Designing a minibinder for Simkania phosphatidylinositol-4-phosphate 5-kinase

The target is phosphatidylinositol-4-phosphate 5-kinase from Simkania.

Target sequence: MQEYYDDGSLLSDCSYEDGKLHGLSRFFSLKGLCLSETRFLHGKREGEAKKWDLQGDLVSIERYKGGVLHGKQEYYYPNGTLKSELHYKRGKLHGSARLFWPDGTQKRACEFIEGKETCPVA

Starting binder: MKKELNKKNKKIFKEFLKLLEEAEKKGYSAEKLKEAKILFKSQLRHFKDQSFTEAEAKDFLKLFSQ

The predicted pose of the binder on its target:
């Protein structure tokens, strides 16, 4: 199912099955850049969701299961290097979280269990 | 599909409009804010069964921050 801006350019392209979002949903800038791409399974976010800024640079890759964040979440600097990498389980931070400088060197690392930061020393 | 927003999504859209006003004061271009408004409203129409949070609305607007 497609929507269009007043000038006739594509605004959105959203796939449906049985009246619910299913498959890819994409949204576009006036200049034709894809700004977001979200995968749905029977009306809930499932799998990868990507976002770009108006310069066409990748901003994020988020991963969903059953409509909530699950697995690795990746966020990027405008220069294309990884800014942060987070892990979620059932919608809560769970696992490693790493932050990086724009040159790609690691800035900070920590661990989470059920949304709470843990002490790195044992 | 050009259906009206449901009551829940009308509320989130009103919150988004407040974010647009704040962004205008911070120097976002009026053209980019108009585009963001059109796109966010379209997402709310399509995502009827999916809840949007205020945090997600802020993240969406951030895509237009340059």

All structures and binding outcomes described here are computed predictions, and none has been measured.

1. What does F47L do to the starting binder, the first baseline? Result: The variant scores below the baseline and is dropped. Binder F47, in the loop after helix 2, rests against target L21, S25, F27 and F40. Leucine still reaches F27 and F40 but loses L21 and S25, while other contacts come and go across the interface. Both side chains are hydrophobic, so the likely difference is coverage: an aromatic ring spans more of this patch.

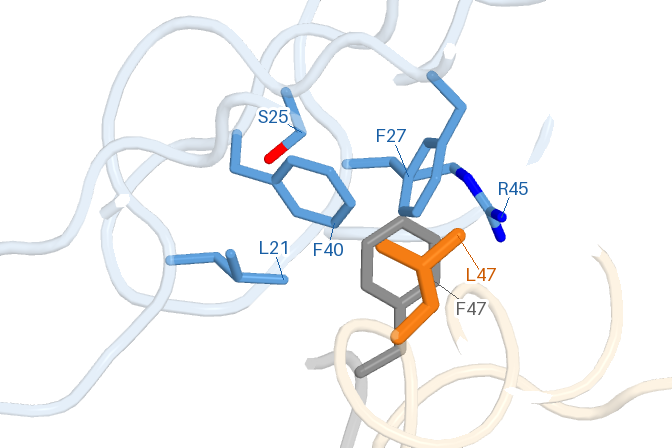
F47L near target L21, S25, F27 and F40, with the old side chain in gray, the new one in orange and target residues in blue. Each close-up shows one of several predicted models, with close polar atoms joined by dashes; a bond that most other predictions lack is treated as absent in the text.

2. How does Q43I + Q66N fare? Result: It is predicted to bind more tightly and becomes the baseline. In binder helix 2, isoleucine lies against target F27 as glutamine did, but offers the ring a wholly nonpolar surface. Nearby, binder L39 gains contact with target F28, binder F47 with target T38, and binder Q50 with target F40. The binder's last residue only grazes the target, at Q55 before the swap and at D53 and Q55 afterward. Q43I is thus the more plausible contributor, though neither swap is tested alone.

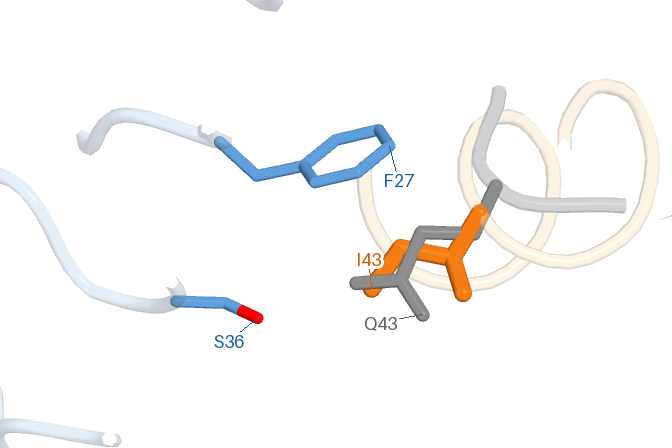
Q43I beside target F27 and S36.

3. What happens with I43Y + N66L? Result: The pair is expected to hurt, so the binder keeps I43 and N66. Tyrosine still meets target F27, but binder L39, a helical turn away, loses target Y5 and F28. Binder L66 makes no lasting contact where asparagine brushed the target. The bulkier tyrosine may shift how helix 2 sits, although its effect cannot be separated from that of the terminal swap.

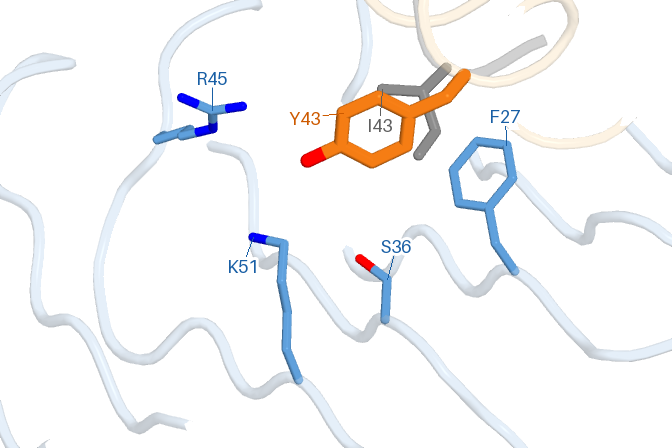
I43Y with target F27, S36, R45 and K51.

4. How does D49W + L63Y compare with the baseline? Result: It scores far below and is set aside. Binder L63, in helix 3, touches target K51 and V59 and shares a backbone hydrogen bond with target L54. Tyrosine keeps only the V59 contact, and binder helix 2 loses contacts with target Y5, S29 and L54. Binder loop position 49 has no stable partner on the target as either aspartate or tryptophan. The tyrosine may fit poorly, but a large hydrophobic group in the loop could also carry a cost.

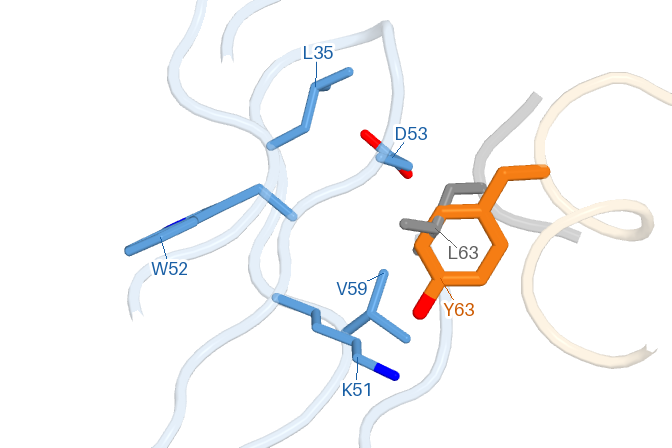
L63Y among target L35, K51, W52, D53 and V59.

5. What is the effect of L39V? Result: This swap is expected to help, and it joins the baseline. Leucine in binder helix 2 touches target Y5, L11, F27 and F28, whereas valine touches L11 and L35. Binder I38 and S42 now reach target L11 too, and S42 gains a hydrogen bond to target S12. The shorter side chain seems to let its neighbors settle against the target while remaining a hydrophobic contact itself.

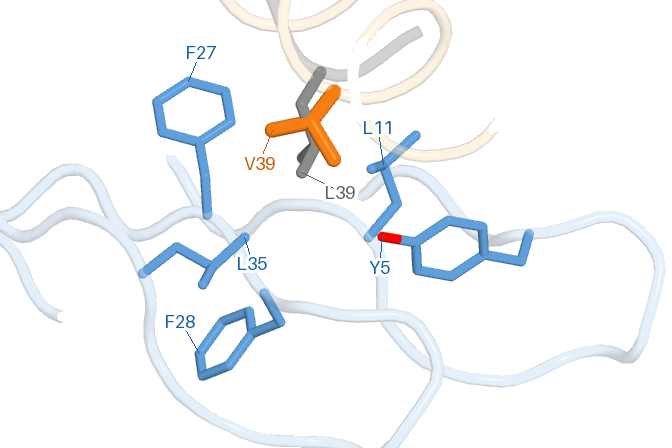
L39V with target Y5, L11, F27, F28 and L35.

6. What follows from I38N + L63A? Result: The variant is predicted to bind far more weakly and is dropped. Binder I38 covers target Y5 and L11, which the polar asparagine hardly reaches. Binder A63 keeps the backbone hydrogen bond to target L54 but trades target K51 and V59 for D53. Binder V39 moves from target L11 and L35 to F27, and binder S42 also loses L11. Removing hydrophobic surface from both helices probably explains the loss, with each swap's share unknown.

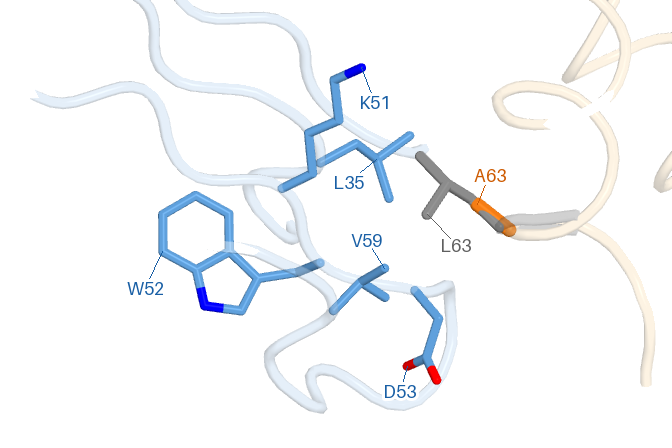
L63A near target K51, D53 and V59.

7. How does the binder respond to E35R? Result: It scores far below the baseline, which stays as it is. Binder E35, in helix 2, lies against target S29 and L30 and hydrogen-bonds to the L30 backbone. The arginine variant cannot be placed reliably on the target, so its contacts are unknown. Arginine is longer, oppositely charged and a hydrogen-bond donor rather than an acceptor, and any of these differences could suit this target loop poorly.

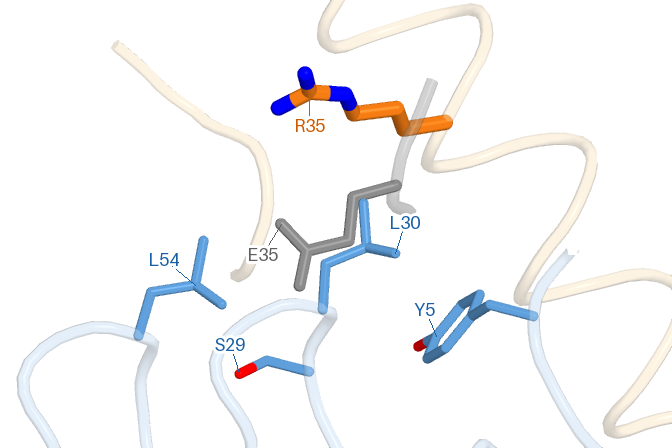
E35R with target Y5, S29, L30 and L54.

8. What does F47W change? Result: The variant scores about level with the baseline, and F47 stays. Tryptophan keeps the contacts with target L21, S25, F27 and F40 and adds T38. Binder H46 gains a backbone hydrogen bond to target Y16, and binder E56 a salt bridge to target R45. The patch appears to accept a larger ring, but the added contacts bring no clear predicted benefit.

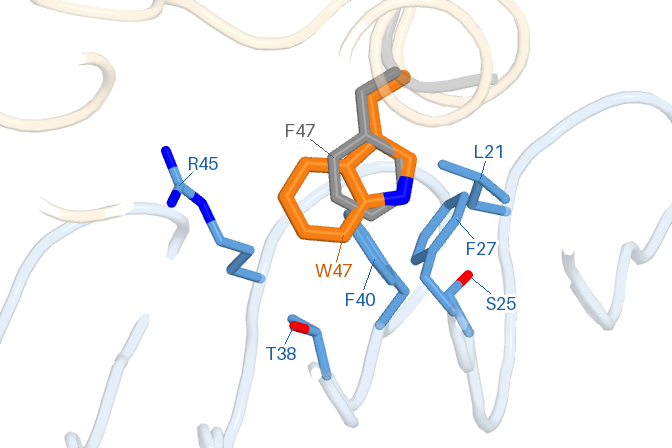
F47W among target L21, S25, F27, T38 and F40.

9. Where does H46M + F64L stand? Result: It is predicted to bind more weakly and is not kept. Binder H46, at the end of helix 2, touches target M1, E3, C14 and F27 and hydrogen-bonds to E3, S12 and Y16. Methionine preserves the packing, but its only hydrogen bond is a backbone one to Y16. In helix 3, binder L64 meets target L35 and L54 as phenylalanine did, although binder L63 loses its backbone bond to L54 and binder V39 loses target L11. Either swap could be responsible, since each replaces a flat ring with a more flexible side chain.

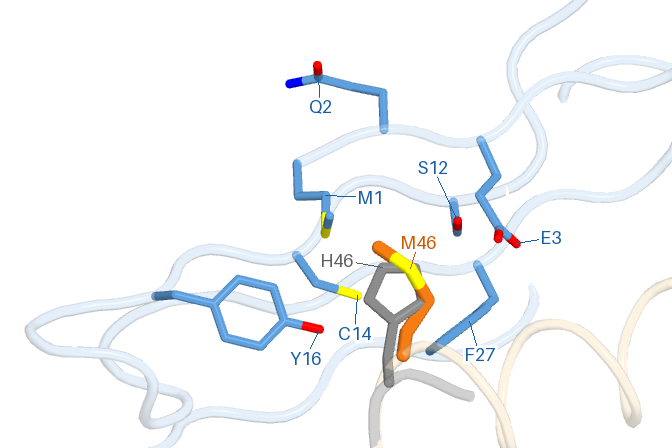
H46M with target M1, E3, S12, C14, Y16 and F27.

10. What about H46F? Result: Predicted binding is essentially unchanged, and the baseline keeps H46. Phenylalanine gives up histidine's hydrogen bonds but lies against target M1, E3, S12, C14, Y16 and F27. Binder M1 also gains contact with the target's own M1. Broader packing may offset the missing bonds, which cautions against blaming the previous variant on lost hydrogen bonds alone.

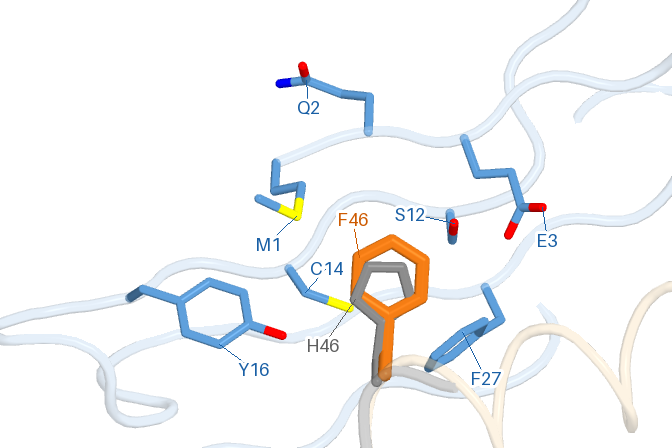
H46F beside target M1, E3, S12, C14, Y16 and F27.

11. How does E35A + V39A fare? Result: The pair is expected to hurt greatly and is discarded. Binder A35 touches target Y5 and L30, without glutamate's S29 contact or its hydrogen bond to the L30 backbone. Binder A39 keeps target L11 but exchanges L35 for Y5. Binder K32, I38 and S42 lose contacts, and gains elsewhere, including a salt bridge from binder K34 to target D6, do not compensate. Helix 2 may sit less favorably with both side chains trimmed, though neither swap is isolated.

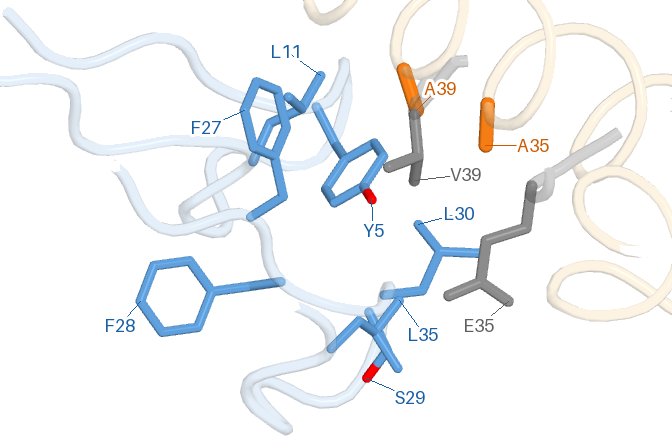
E35A + V39A with target Y5, L11, S29, L30 and L35.

12. What does R45K + L63E do? Result: It scores below the baseline, and neither swap is kept. Lysine in binder helix 2 preserves arginine's salt bridge to target E3. Binder E63 retains target V59 but loses K51 and the backbone bond to L54, and binder S42 loses its hydrogen bond to target S12. Glutamate forms no salt bridge with target K51, which suggests that this site prefers a nonpolar partner. A contribution from R45K remains possible.

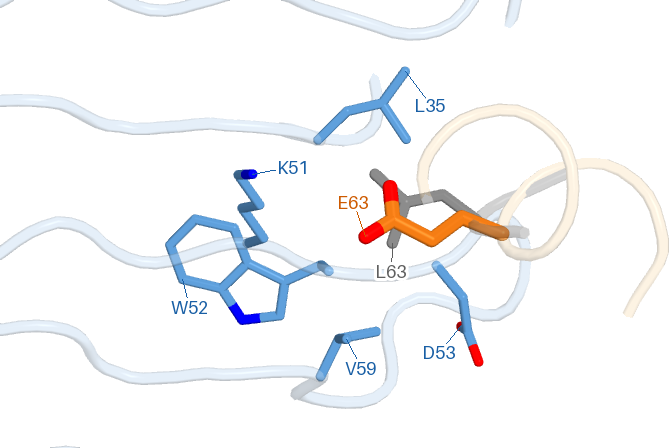
L63E near target L35, K51, D53 and V59.

13. How does K32L + E35Q compare? Result: The variant scores about the same, so the baseline stands. Leucine in binder helix 2 touches target L54 as lysine did. Binder Q35 keeps the contacts with target S29 and L30, including the hydrogen bond to the L30 backbone. Unless the swaps offset each other, position 35 seems to depend more on length and hydrogen bonding than on negative charge.

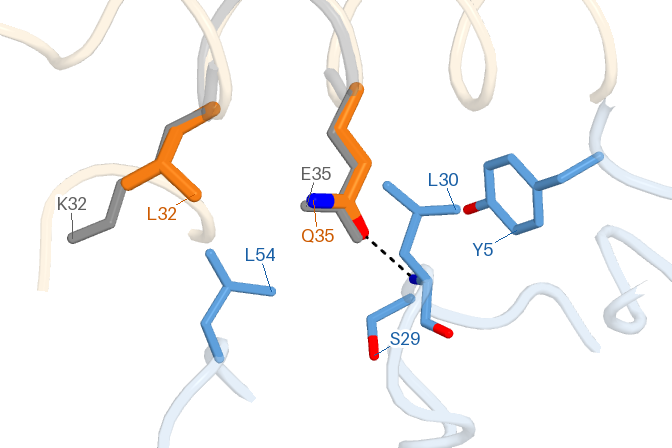
K32L + E35Q with target Y5, S29, L30 and L54.

14. What is the effect of R45H? Result: It is expected neither to help nor to hurt, and binder R45 stays. Histidine loses the salt bridge to target E3 and finds no lasting contact in its place. Binder S42 loses its hydrogen bond to target S12, while binder F47 gains target T38. The salt bridge appears dispensable, at least with histidine here.

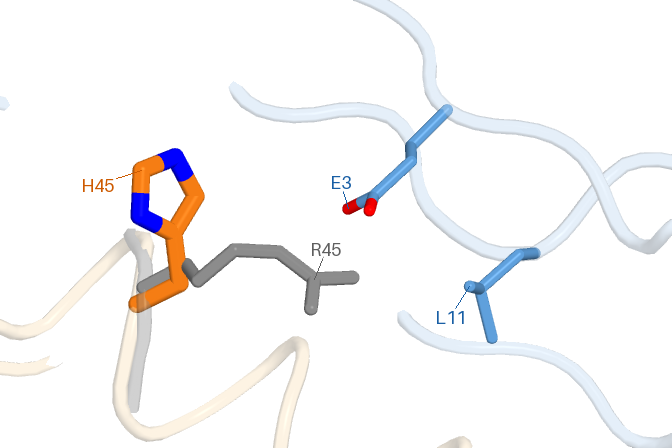
R45H beside target E3 and L11.

15. What happens with K3L? Result: The variant is predicted to bind more tightly and becomes the baseline. In the binder's N-terminal loop, lysine touches target M1, whereas leucine touches both M1 and E3. The binder's own M1 also gains contacts with target M1 and Y16. A nonpolar side chain plausibly helps this end of the binder lie against the target's strands.

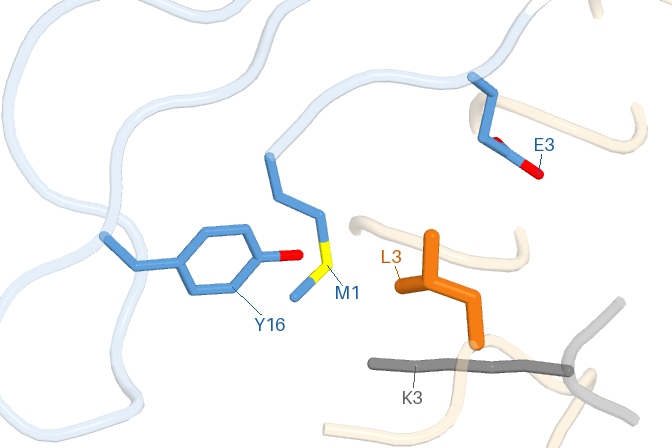
K3L with target M1, E3 and Y16.

16. Where does S42D + I43V stand? Result: It scores far below the baseline and is dropped. Binder S42 hydrogen-bonds to target E3 and S12 and sits against L11 and F27, while binder I43 also touches F27. No dependable bound arrangement emerges for the variant. Aspartate would put a negative charge beside target E3, making repulsion a reasonable guess, but the shorter valine may contribute as well.

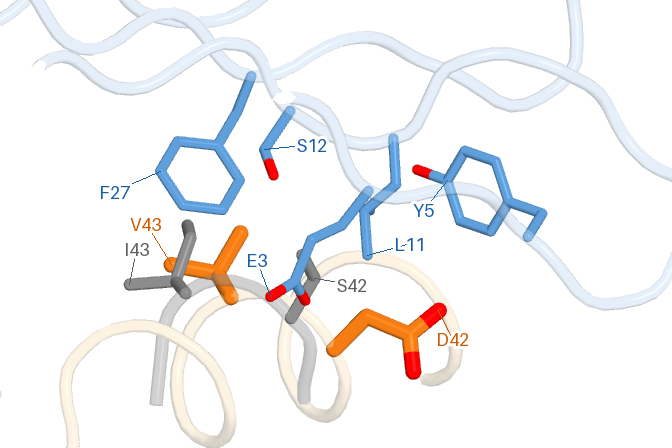
S42D + I43V near target E3, L11, S12 and F27.

17. How does the binder respond to R45N? Result: This swap is expected to hurt, so arginine remains. Asparagine has no persistent target contact, the salt bridge to target E3 disappears, and binder S42 loses its bond to target S12. R45H has the same losses without a penalty, so they do not explain the result. Asparagine's low preference for helices is one possible cause.

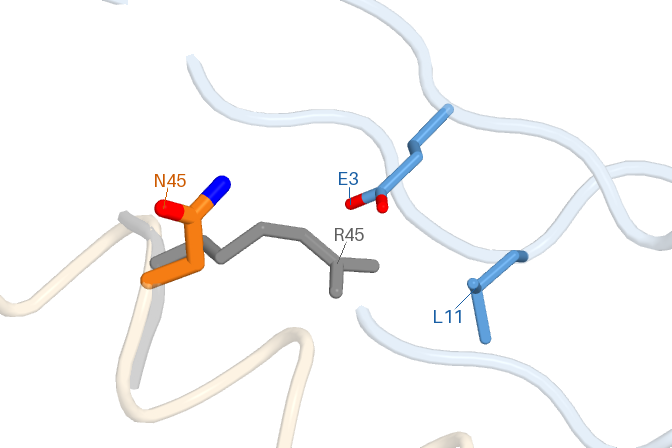
R45N beside target E3 and L11.

18. What follows from E35K + Q50N? Result: The variant is predicted to bind far more weakly and is not kept. In the baseline, binder E35 hydrogen-bonds to the backbone of target L30, while binder loop residue Q50 touches target F40 and bonds to the backbone of target G43. The variant's placement is too uncertain to show new contacts. Its resemblance to E35R suggests that a positive side chain at position 35 is unfavorable, though the shorter N50 might also fail to reach its partners.

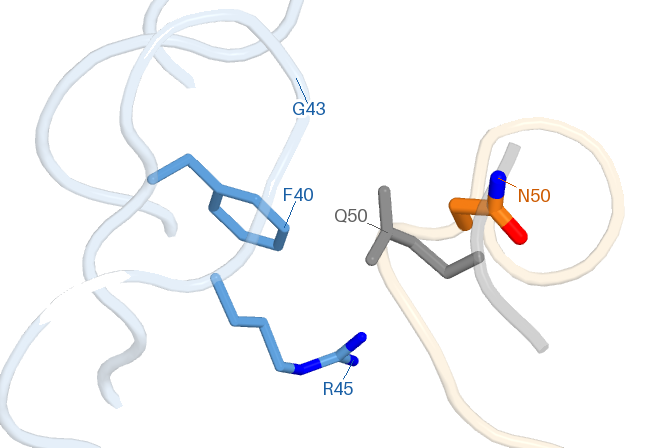
Q50N with target F40, G43 and R45.

The best design overall carries K3L + L39V + Q43I + Q66N. It scores far above the starting binder, and its interface is predicted with confidence.

Final binder: MKLELNKKNKKIFKEFLKLLEEAEKKGYSAEKLKEAKIVFKSILRHFKDQSFTEAEAKDFLKLFSN

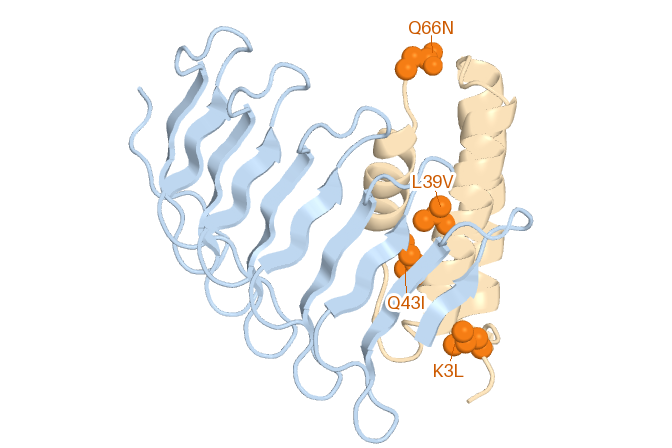
The whole final complex, with the target in pale blue, the binder in pale orange and side chains that differ from the start as orange spheres.

The predictions favor a binder whose helix 2 lays moderately sized hydrophobic side chains on the target: I38 on target Y5 and L11, V39 on target L35, and I43 on target F27. Valine scores above leucine at binder position 39. Binder position 47 favors an aromatic ring, phenylalanine or tryptophan, over target L21, S25, F27 and F40, while position 46 accepts histidine or phenylalanine. Leucine at binder position 3 extends the interface over target M1 and E3. In helix 3, binder L63 and F64 cover target L35, K51, L54 and V59, although the case for keeping them rests on paired swaps.

Among the binder's polar positions, the predictions favor glutamate or glutamine at 35 to bond with the target L30 backbone, a small serine at 42 beside target E3 and S12, and arginine or histidine over asparagine at 45. They disfavor a positive charge at 35 and leucine at 47. With less certainty, because the swaps come in pairs, they also disfavor asparagine at 38, aspartate at 42, tyrosine at 43, alanines at 35 and 39, and tyrosine, alanine or glutamate at 63.